# A minibinder for a HAD domain-containing protein from Verrucomicrobiaceae

The target is a HAD domain-containing protein from Verrucomicrobiaceae, and the sequence used may represent one domain of it. The site consists mostly of loops, bordered by a few helical residues.

Target sequence: MSEGERTFRKVALPWMATRAIRGPILFLDIDGVLIAYPEDESMSPHFTPRCVEALKQVLRAVPELRIVFSSTWRLPEHVARLHEQWTAHGLPPELTLDSTPDTRRDDSVAMRTRRGVEIRAWLEAHPEVKRWVAIDDDREGMGGAIEEERCVFTDLRDGLTGEQATRVVAMLRETP

Starting binder, 64 residues: MSRKQRIARFAINYVAYMYDDEEADRIIARYNRGEITEEELLEKLVERFPESKVARFFAKEVRE

The site includes the target's loop from Y37 to H46, its acidic D31, D137 and D138, and a patch formed by W73, H78 and R81. The binder faces it with helices 1 and 4 and nearby loops.

All structures and effects on binding are computed estimates that have not been tested experimentally. Each design changes binder residues in the current lead, the best design so far, which at first is the starting binder.

## Design 1: F10W+Y14R+Y17K

Predicted binding by the F10W+Y14R+Y17K variant trails that of the current lead by far. In the lead, binder Y14 hydrogen-bonds to target D31, Y17 lies against target P45, W73 and R81, and F10 meets target P38, D40 and M43. The variant has no reliable pose, possibly because flexible cations are poor substitutes for the tyrosine rings.

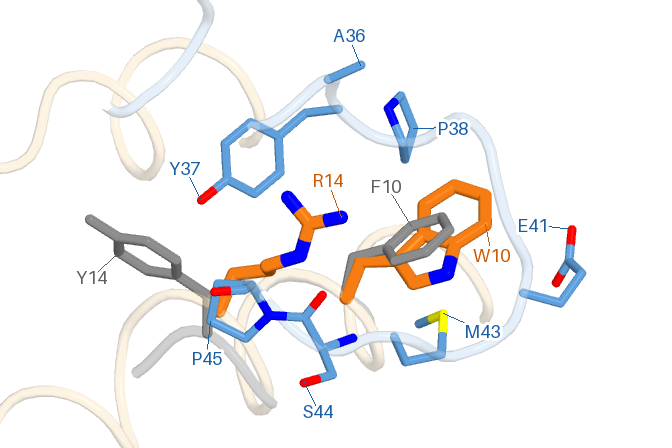
F10W and Y14R overlaid on the lead's pose near target Y37, M43 and P45, with old side chains gray, new ones orange and target residues blue. Each close-up shows one of several predicted models, with close polar atoms joined by dashes; the discussion ignores those that don't recur across predictions.

## Design 2: F10I+Y14I+Y17T

Compared with the current lead, the binder carrying F10I+Y14I+Y17T shows a predicted loss of affinity. Binder I10 still reaches target M43, but I14 cannot hydrogen-bond to target D31, and T17 retains only target P45. These branched side chains seem too short to replace the tyrosines.

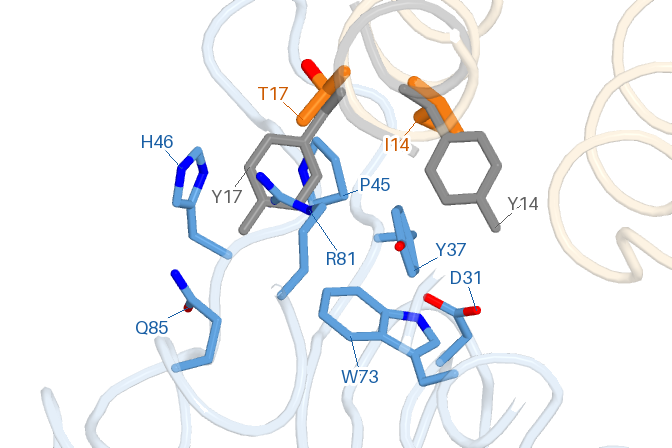
Y17T and Y14I with target D31, Y37, P45, W73 and R81.

## Design 3: F10L+F58L

Given F10L+F58L, modeled binding stays about level, and the lead is unchanged. Binder L10 keeps target M43 and trades P38 and D40 for Y37, while position 58 gives up a marginal contact. Neither ring appears essential.

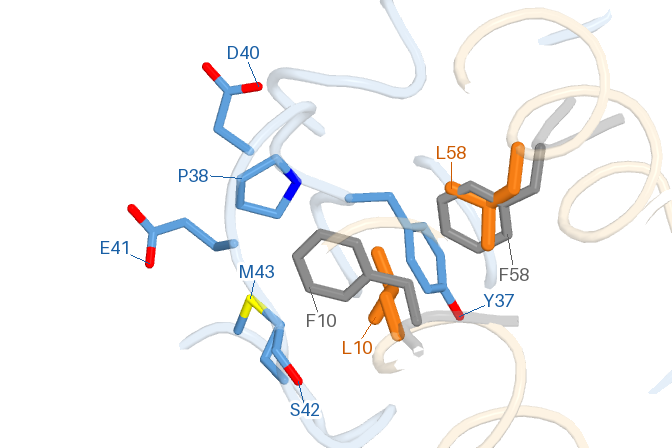
F10L and F58L beside target Y37, P38 and M43.

## Design 4: Y19R+R56F+F57I

The predicted outcome of Y19R+R56F+F57I is a large loss of binding. Binder R19 adds a hydrogen bond to target H78, and F56 removes a positive charge near target R112. However, I57 loses target R157, and binder K53 loses its hydrogen bond to the backbone of target D31. This mixed picture does not explain so large a loss.

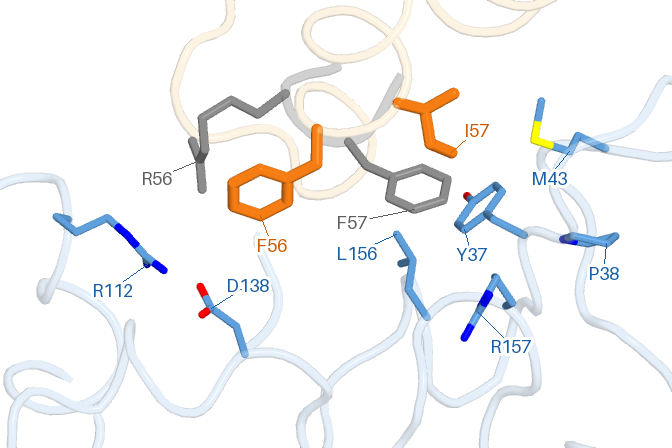
F57I and R56F with target Y37, R112, L156 and R157.

## Design 5: M18I+E61D

Computed binding by the M18I+E61D variant falls far below that of the current lead. Binder I18 preserves the contacts with target W73, H78 and R81, but its neighbor Y17 loses W73. Binder D61 keeps the salt bridge to target R157 while approaching the like-charged E39. Either disturbed packing or repulsion could contribute.

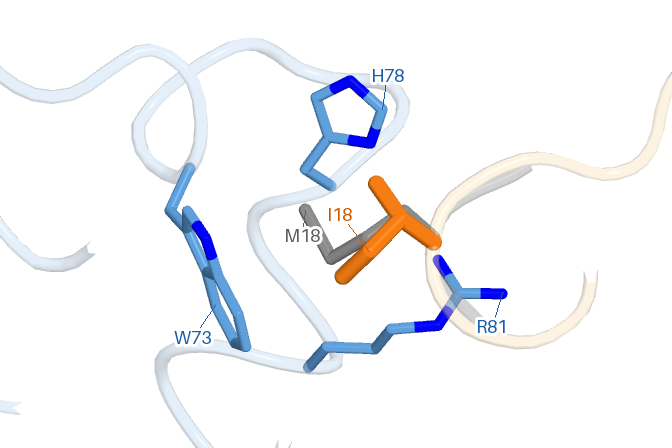
M18I against target W73, H78 and R81.

## Design 6: N13S+E51I

Relative to the current lead, the binder with N13S+E51I has lower predicted affinity. The shorter S13 loses the hydrogen bond to the backbone of target M43. Binder I51 rests against target T72 and M111 but cannot form the former salt bridge to R114. The new packing apparently does not repay these polar losses.

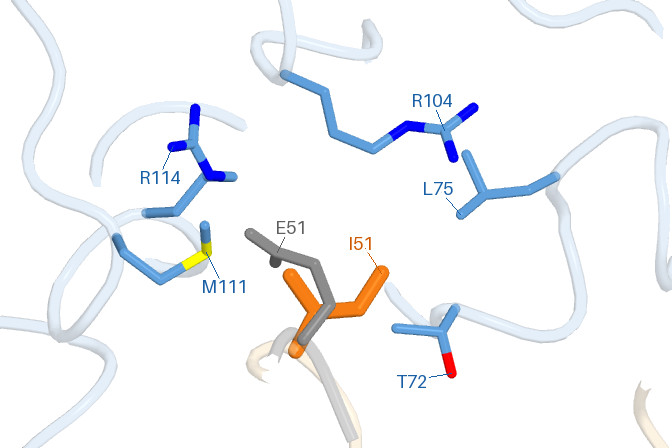
E51I among target T72, R104, M111 and R114.

## Design 7: Y14A+F58N

With Y14A+F58N, predicted binding drops sharply, and no dependable pose emerges. Alanine removes both the ring that meets target Y37 and P45 and the hydroxyl that can bond to target D31. Binder F58 only grazes the target, so Y14A is the likelier cause, although a polar N58 might also disturb the binder's fold.

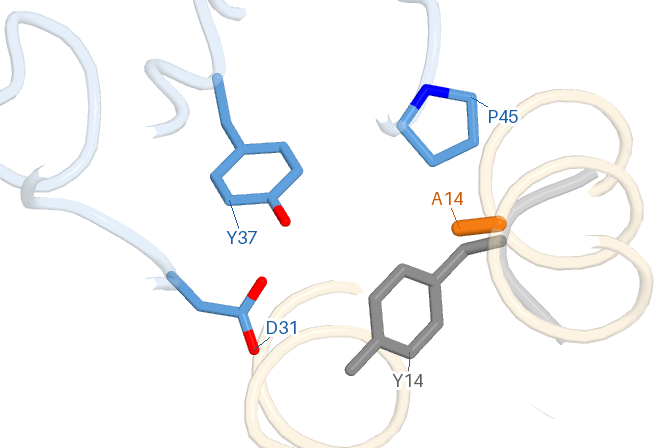
Y14A with target D31, Y37 and P45.

## Design 8: K53Q+F57H

The modeled outcome of K53Q+F57H is a loss of binding. Binder K53 forms salt bridges with target D29, D136 and D137, whereas neutral Q53 offers hydrogen bonds to D136 and D138. Binder H57 keeps target L156 but loses R157. Weaker attraction to the acidic cluster is one possible reason.

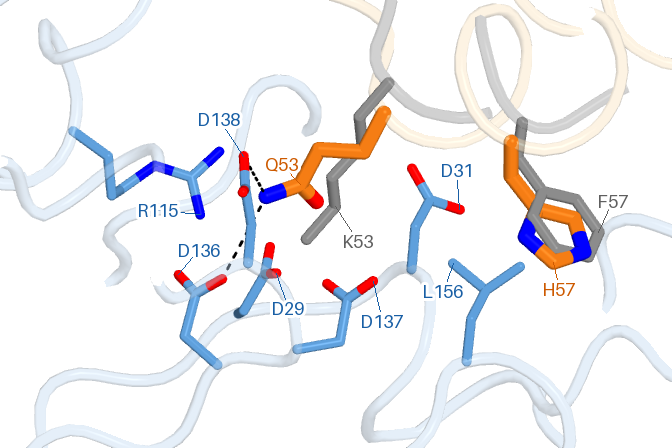
K53Q and F57H near target D29, D136, D137, D138 and L156.

## Design 9: Y14R+E51Y+R56Q

Predicted binding by the Y14R+E51Y+R56Q variant lags far behind that of the current lead, and its placement is uncertain. The changes remove the Y14 ring, the acid paired with target R114, and a charge near target R112. As in design 1, arginine may fit poorly between target Y37 and P45 despite the nearby D31, but neither design isolates it.

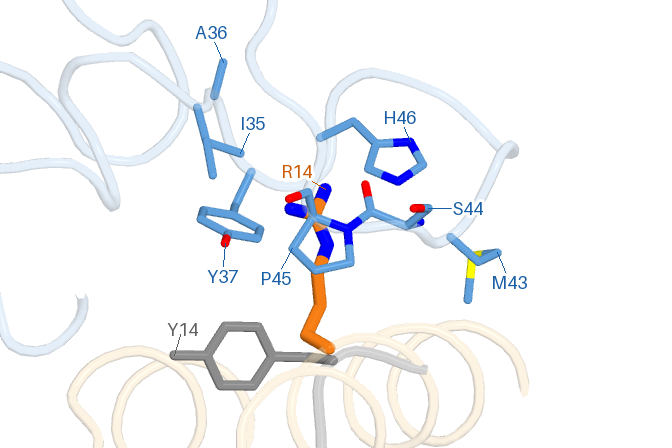
Y14R overlaid on the lead's pose near target Y37, M43 and P45.

## Design 10: K53Q+F57V

Against the current lead, the binder carrying K53Q+F57V is expected to lose affinity. Binder Q53 now lies against target D31 and Y37, without salt bridges, and V57 meets target M43 instead of L156 and R157. Binder Y14 and V54 both lose target Y37, suggesting a less snug fit.

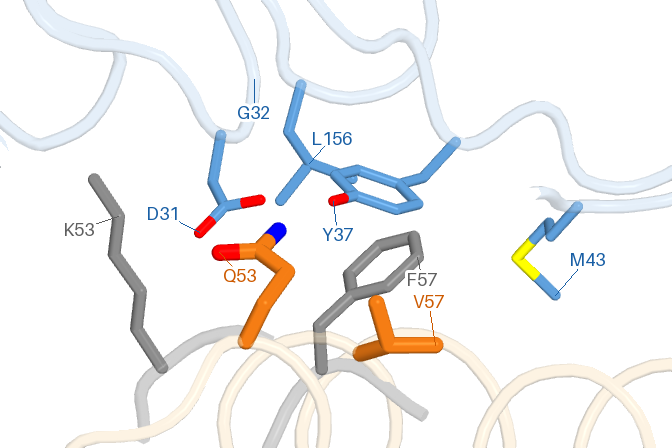
K53Q and F57V near target D31, Y37, M43 and L156, with the old binder overlaid on the new pose.

## Design 11: F10M+K53G

Given F10M+K53G, predicted binding rises, and this design becomes the current lead. Flexible M10 lies along target P38, E39 and E41, and binder Y14 gains packing against target D31. Binder G53 makes no lasting contact, so the lysine's salt bridges are dispensable here. Glycine may relieve crowding or the cost of burying charge, which would also fit glutamine's poorer showing, but its effect cannot be separated from that of F10M.

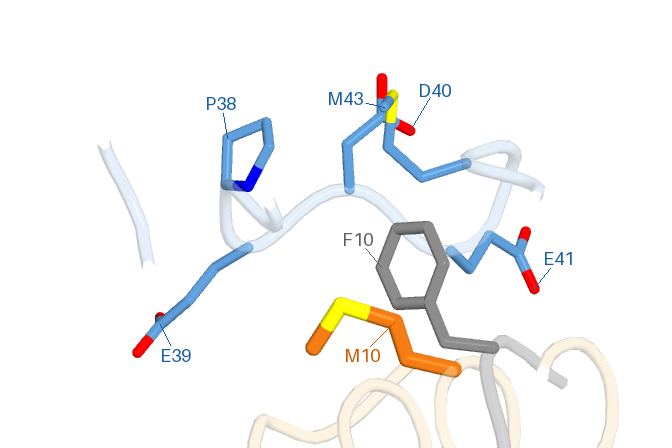
F10M along target P38, E39, D40, E41 and M43.

## Design 12: R6S+N13F

The computed outcome of R6S+N13F is weaker binding. Both original residues touch the target only lightly in this lead. Binder S6 gains a hydrogen bond to the backbone of target E41, and F13 meets target P45. The pose shifts, however, and binder Y14 loses target Y37 while V54 loses D31. Peripheral gains seem to come at the expense of central packing.

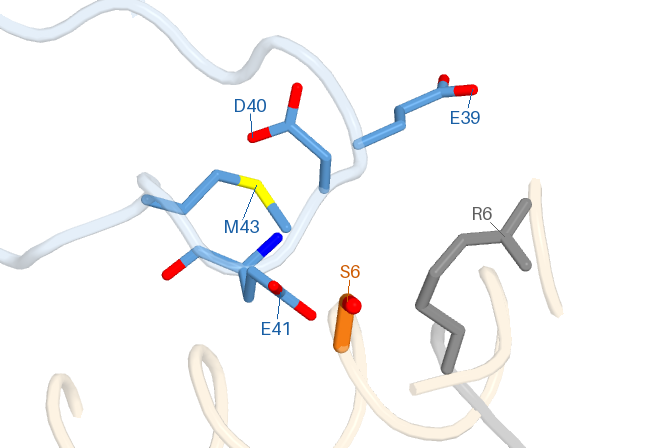
R6S beside target E39, D40, E41 and M43.

## Design 13: V54M+R56H+F57K

Predicted binding by the V54M+R56H+F57K variant surpasses that of the current lead, which it replaces. The longer M54 keeps target D31 and Y37 and also reaches L156, previously touched by binder F57. Binder K57 forms a salt bridge with target D137. Binder H56 gives up a salt bridge to target D138 but also removes the repulsion with R112. Methionine plausibly takes over the ring's packing while lysine engages the acid, though no change is isolated.

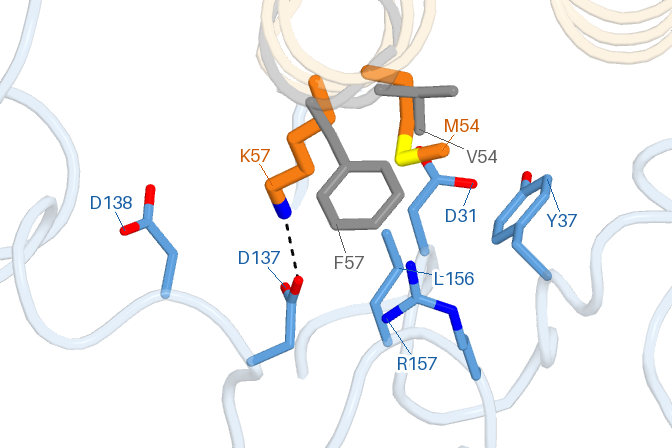
V54M and F57K with target D31, Y37, D137 and L156.

## Design 14: Y17R+M18S

In comparison to the current lead, the binder carrying Y17R+M18S shows a steep predicted loss of affinity and no reliable pose. In the lead, binder Y17 and M18 together cover target W73, and Y17 hydrogen-bonds to target Q85. Serine probably leaves a gap, while arginine would bring positive charge toward target R81.

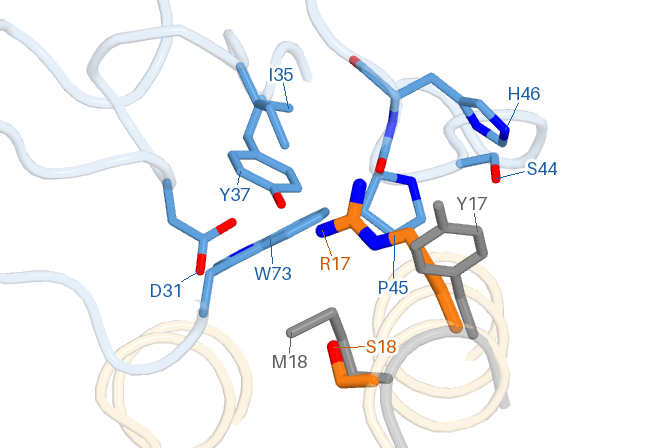
Y17R and M18S overlaid on the lead's pose near target P45, H46 and W73.

## Design 15: R6L+M18L+K57E

With R6L+M18L+K57E, modeled binding falls steeply, leaving the pose unresolved. The changes remove the lead's salt bridges from binder R6 to target E39 and from K57 to target D137. They also put a branched side chain against target W73 and H78. Poorer charge matching is a plausible cause, although leucine's shape may matter too.

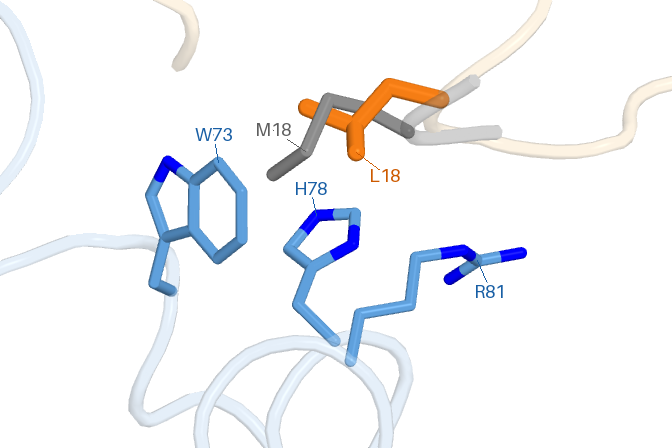
M18L overlaid on the lead's pose with target W73, H78 and R81.

## Design 16: M10E+Y17D

The predicted outcome of M10E+Y17D is much weaker binding, with no trustworthy pose. Binder E10 would put an acid beside target E39 and D40. Binder D17 might attract target R81, but it lacks the broad ring that covers target P45, H46 and W73.

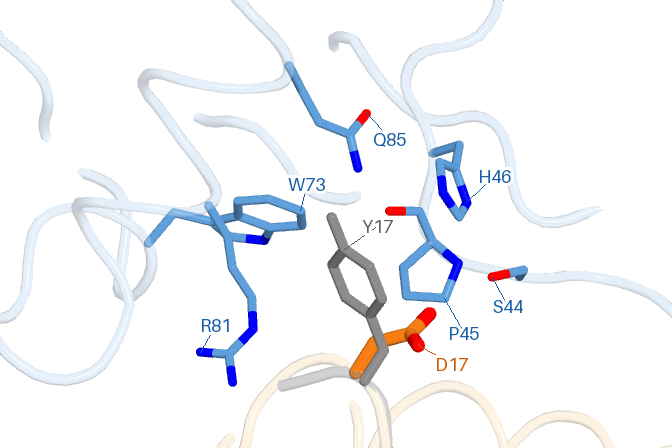
Y17D overlaid on the lead's pose near target P45, W73, R81 and Q85.

## Design 17: Y19Q+P50T

Computed binding by the Y19Q+P50T variant falls well short of the current lead's, and no convincing pose is found. In the lead, binder Y19 rests on target H78 and P50 merely brushes target M111. These modest contacts hardly explain the result, so the two loop residues may also help shape the binder.

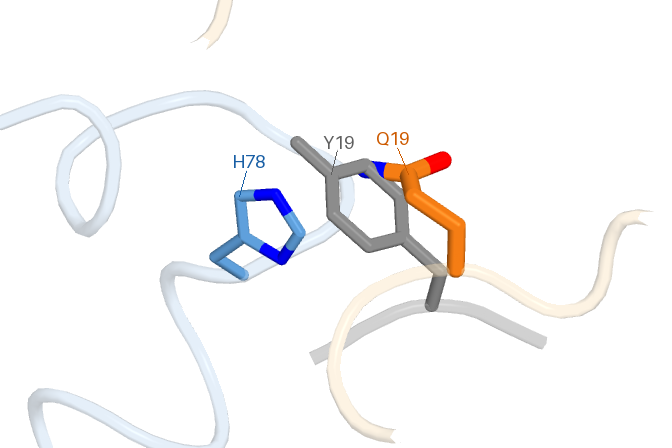
Y19Q beside target H78.

## Design 18: I7V+M54L+K57E

Compared with the current lead, the binder with I7V+M54L+K57E has reduced predicted affinity. Binder L54 retains methionine's partners, while the shorter V7 loses target E39. Binder E57 replaces a salt bridge with like charges near target D137 and D138, making charge reversal the likeliest cause.

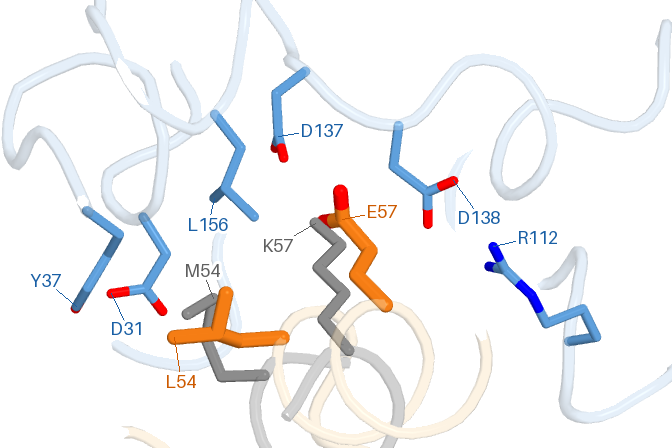
M54L and K57E with target D31, Y37, D137, D138 and L156.

## Design 19: Y14L+E51D

Given Y14L+E51D, predicted binding drops greatly. Binder D51 gains salt bridges to target R104 and R114, but L14 keeps only target P45, losing Y37 and the hydrogen bond to D31. Binder R3 also loses its salt bridge to target E39. The new ion pairs apparently cannot make up for these losses.

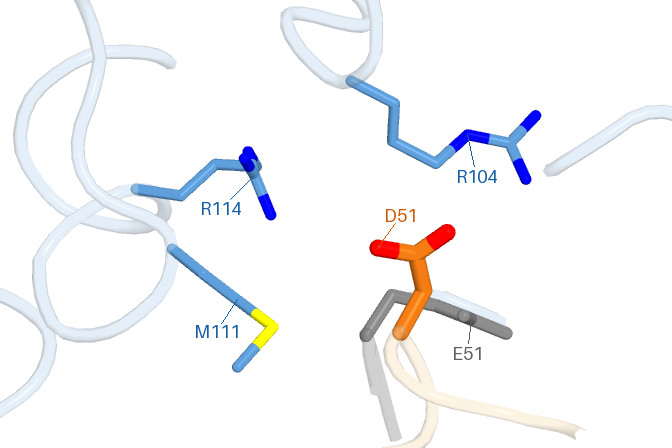
E51D with target R104, M111 and R114.

## The final design

The best design overall is design 13, which carries F10M+K53G+V54M+R56H+F57K. It is predicted to bind far better than the starting binder, with a confidently modeled interface.

Final sequence: MSRKQRIARMAINYVAYMYDDEEADRIIARYNRGEITEEELLEKLVERFPESGMAHKFAKEVRE

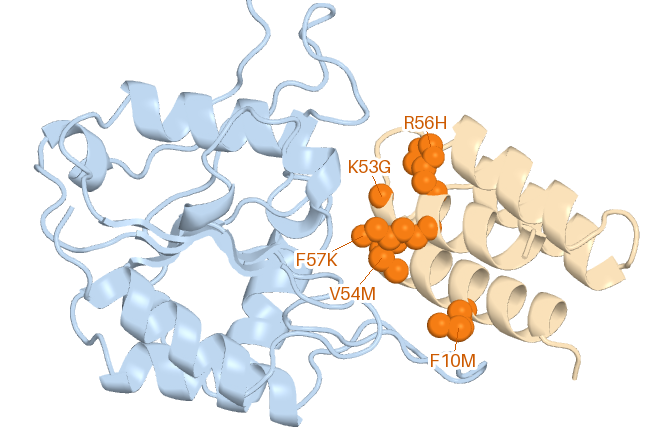
The final complex, with the target pale blue, the binder pale orange and side chains that differ from the start as orange spheres.

## What this target wants from a binder

The predictions favor an aromatic center on binder helix 1, with Y14 joining target D31, Y37 and P45, and Y17 spanning target P45, W73, R81 and Q85. Binder M18 and Y19 extend this surface to target H78. Every design replacing any of these residues is predicted to bind less well, though always alongside other changes.

Around that center, the models favor a nonpolar side chain such as methionine at binder position 10, and another at 54 that reaches target L156. They accept glycine at 53 and favor lysine at 57, opposite target D137. Binder R3 and R6 complement target E39, N13 hydrogen-bonds to the backbone of the same loop, and E51 lies against target R104.

The predictions argue against small or charged replacements for the central tyrosines, acids at binder positions 10 and 57, and peripheral contacts gained at the cost of packing on target Y37.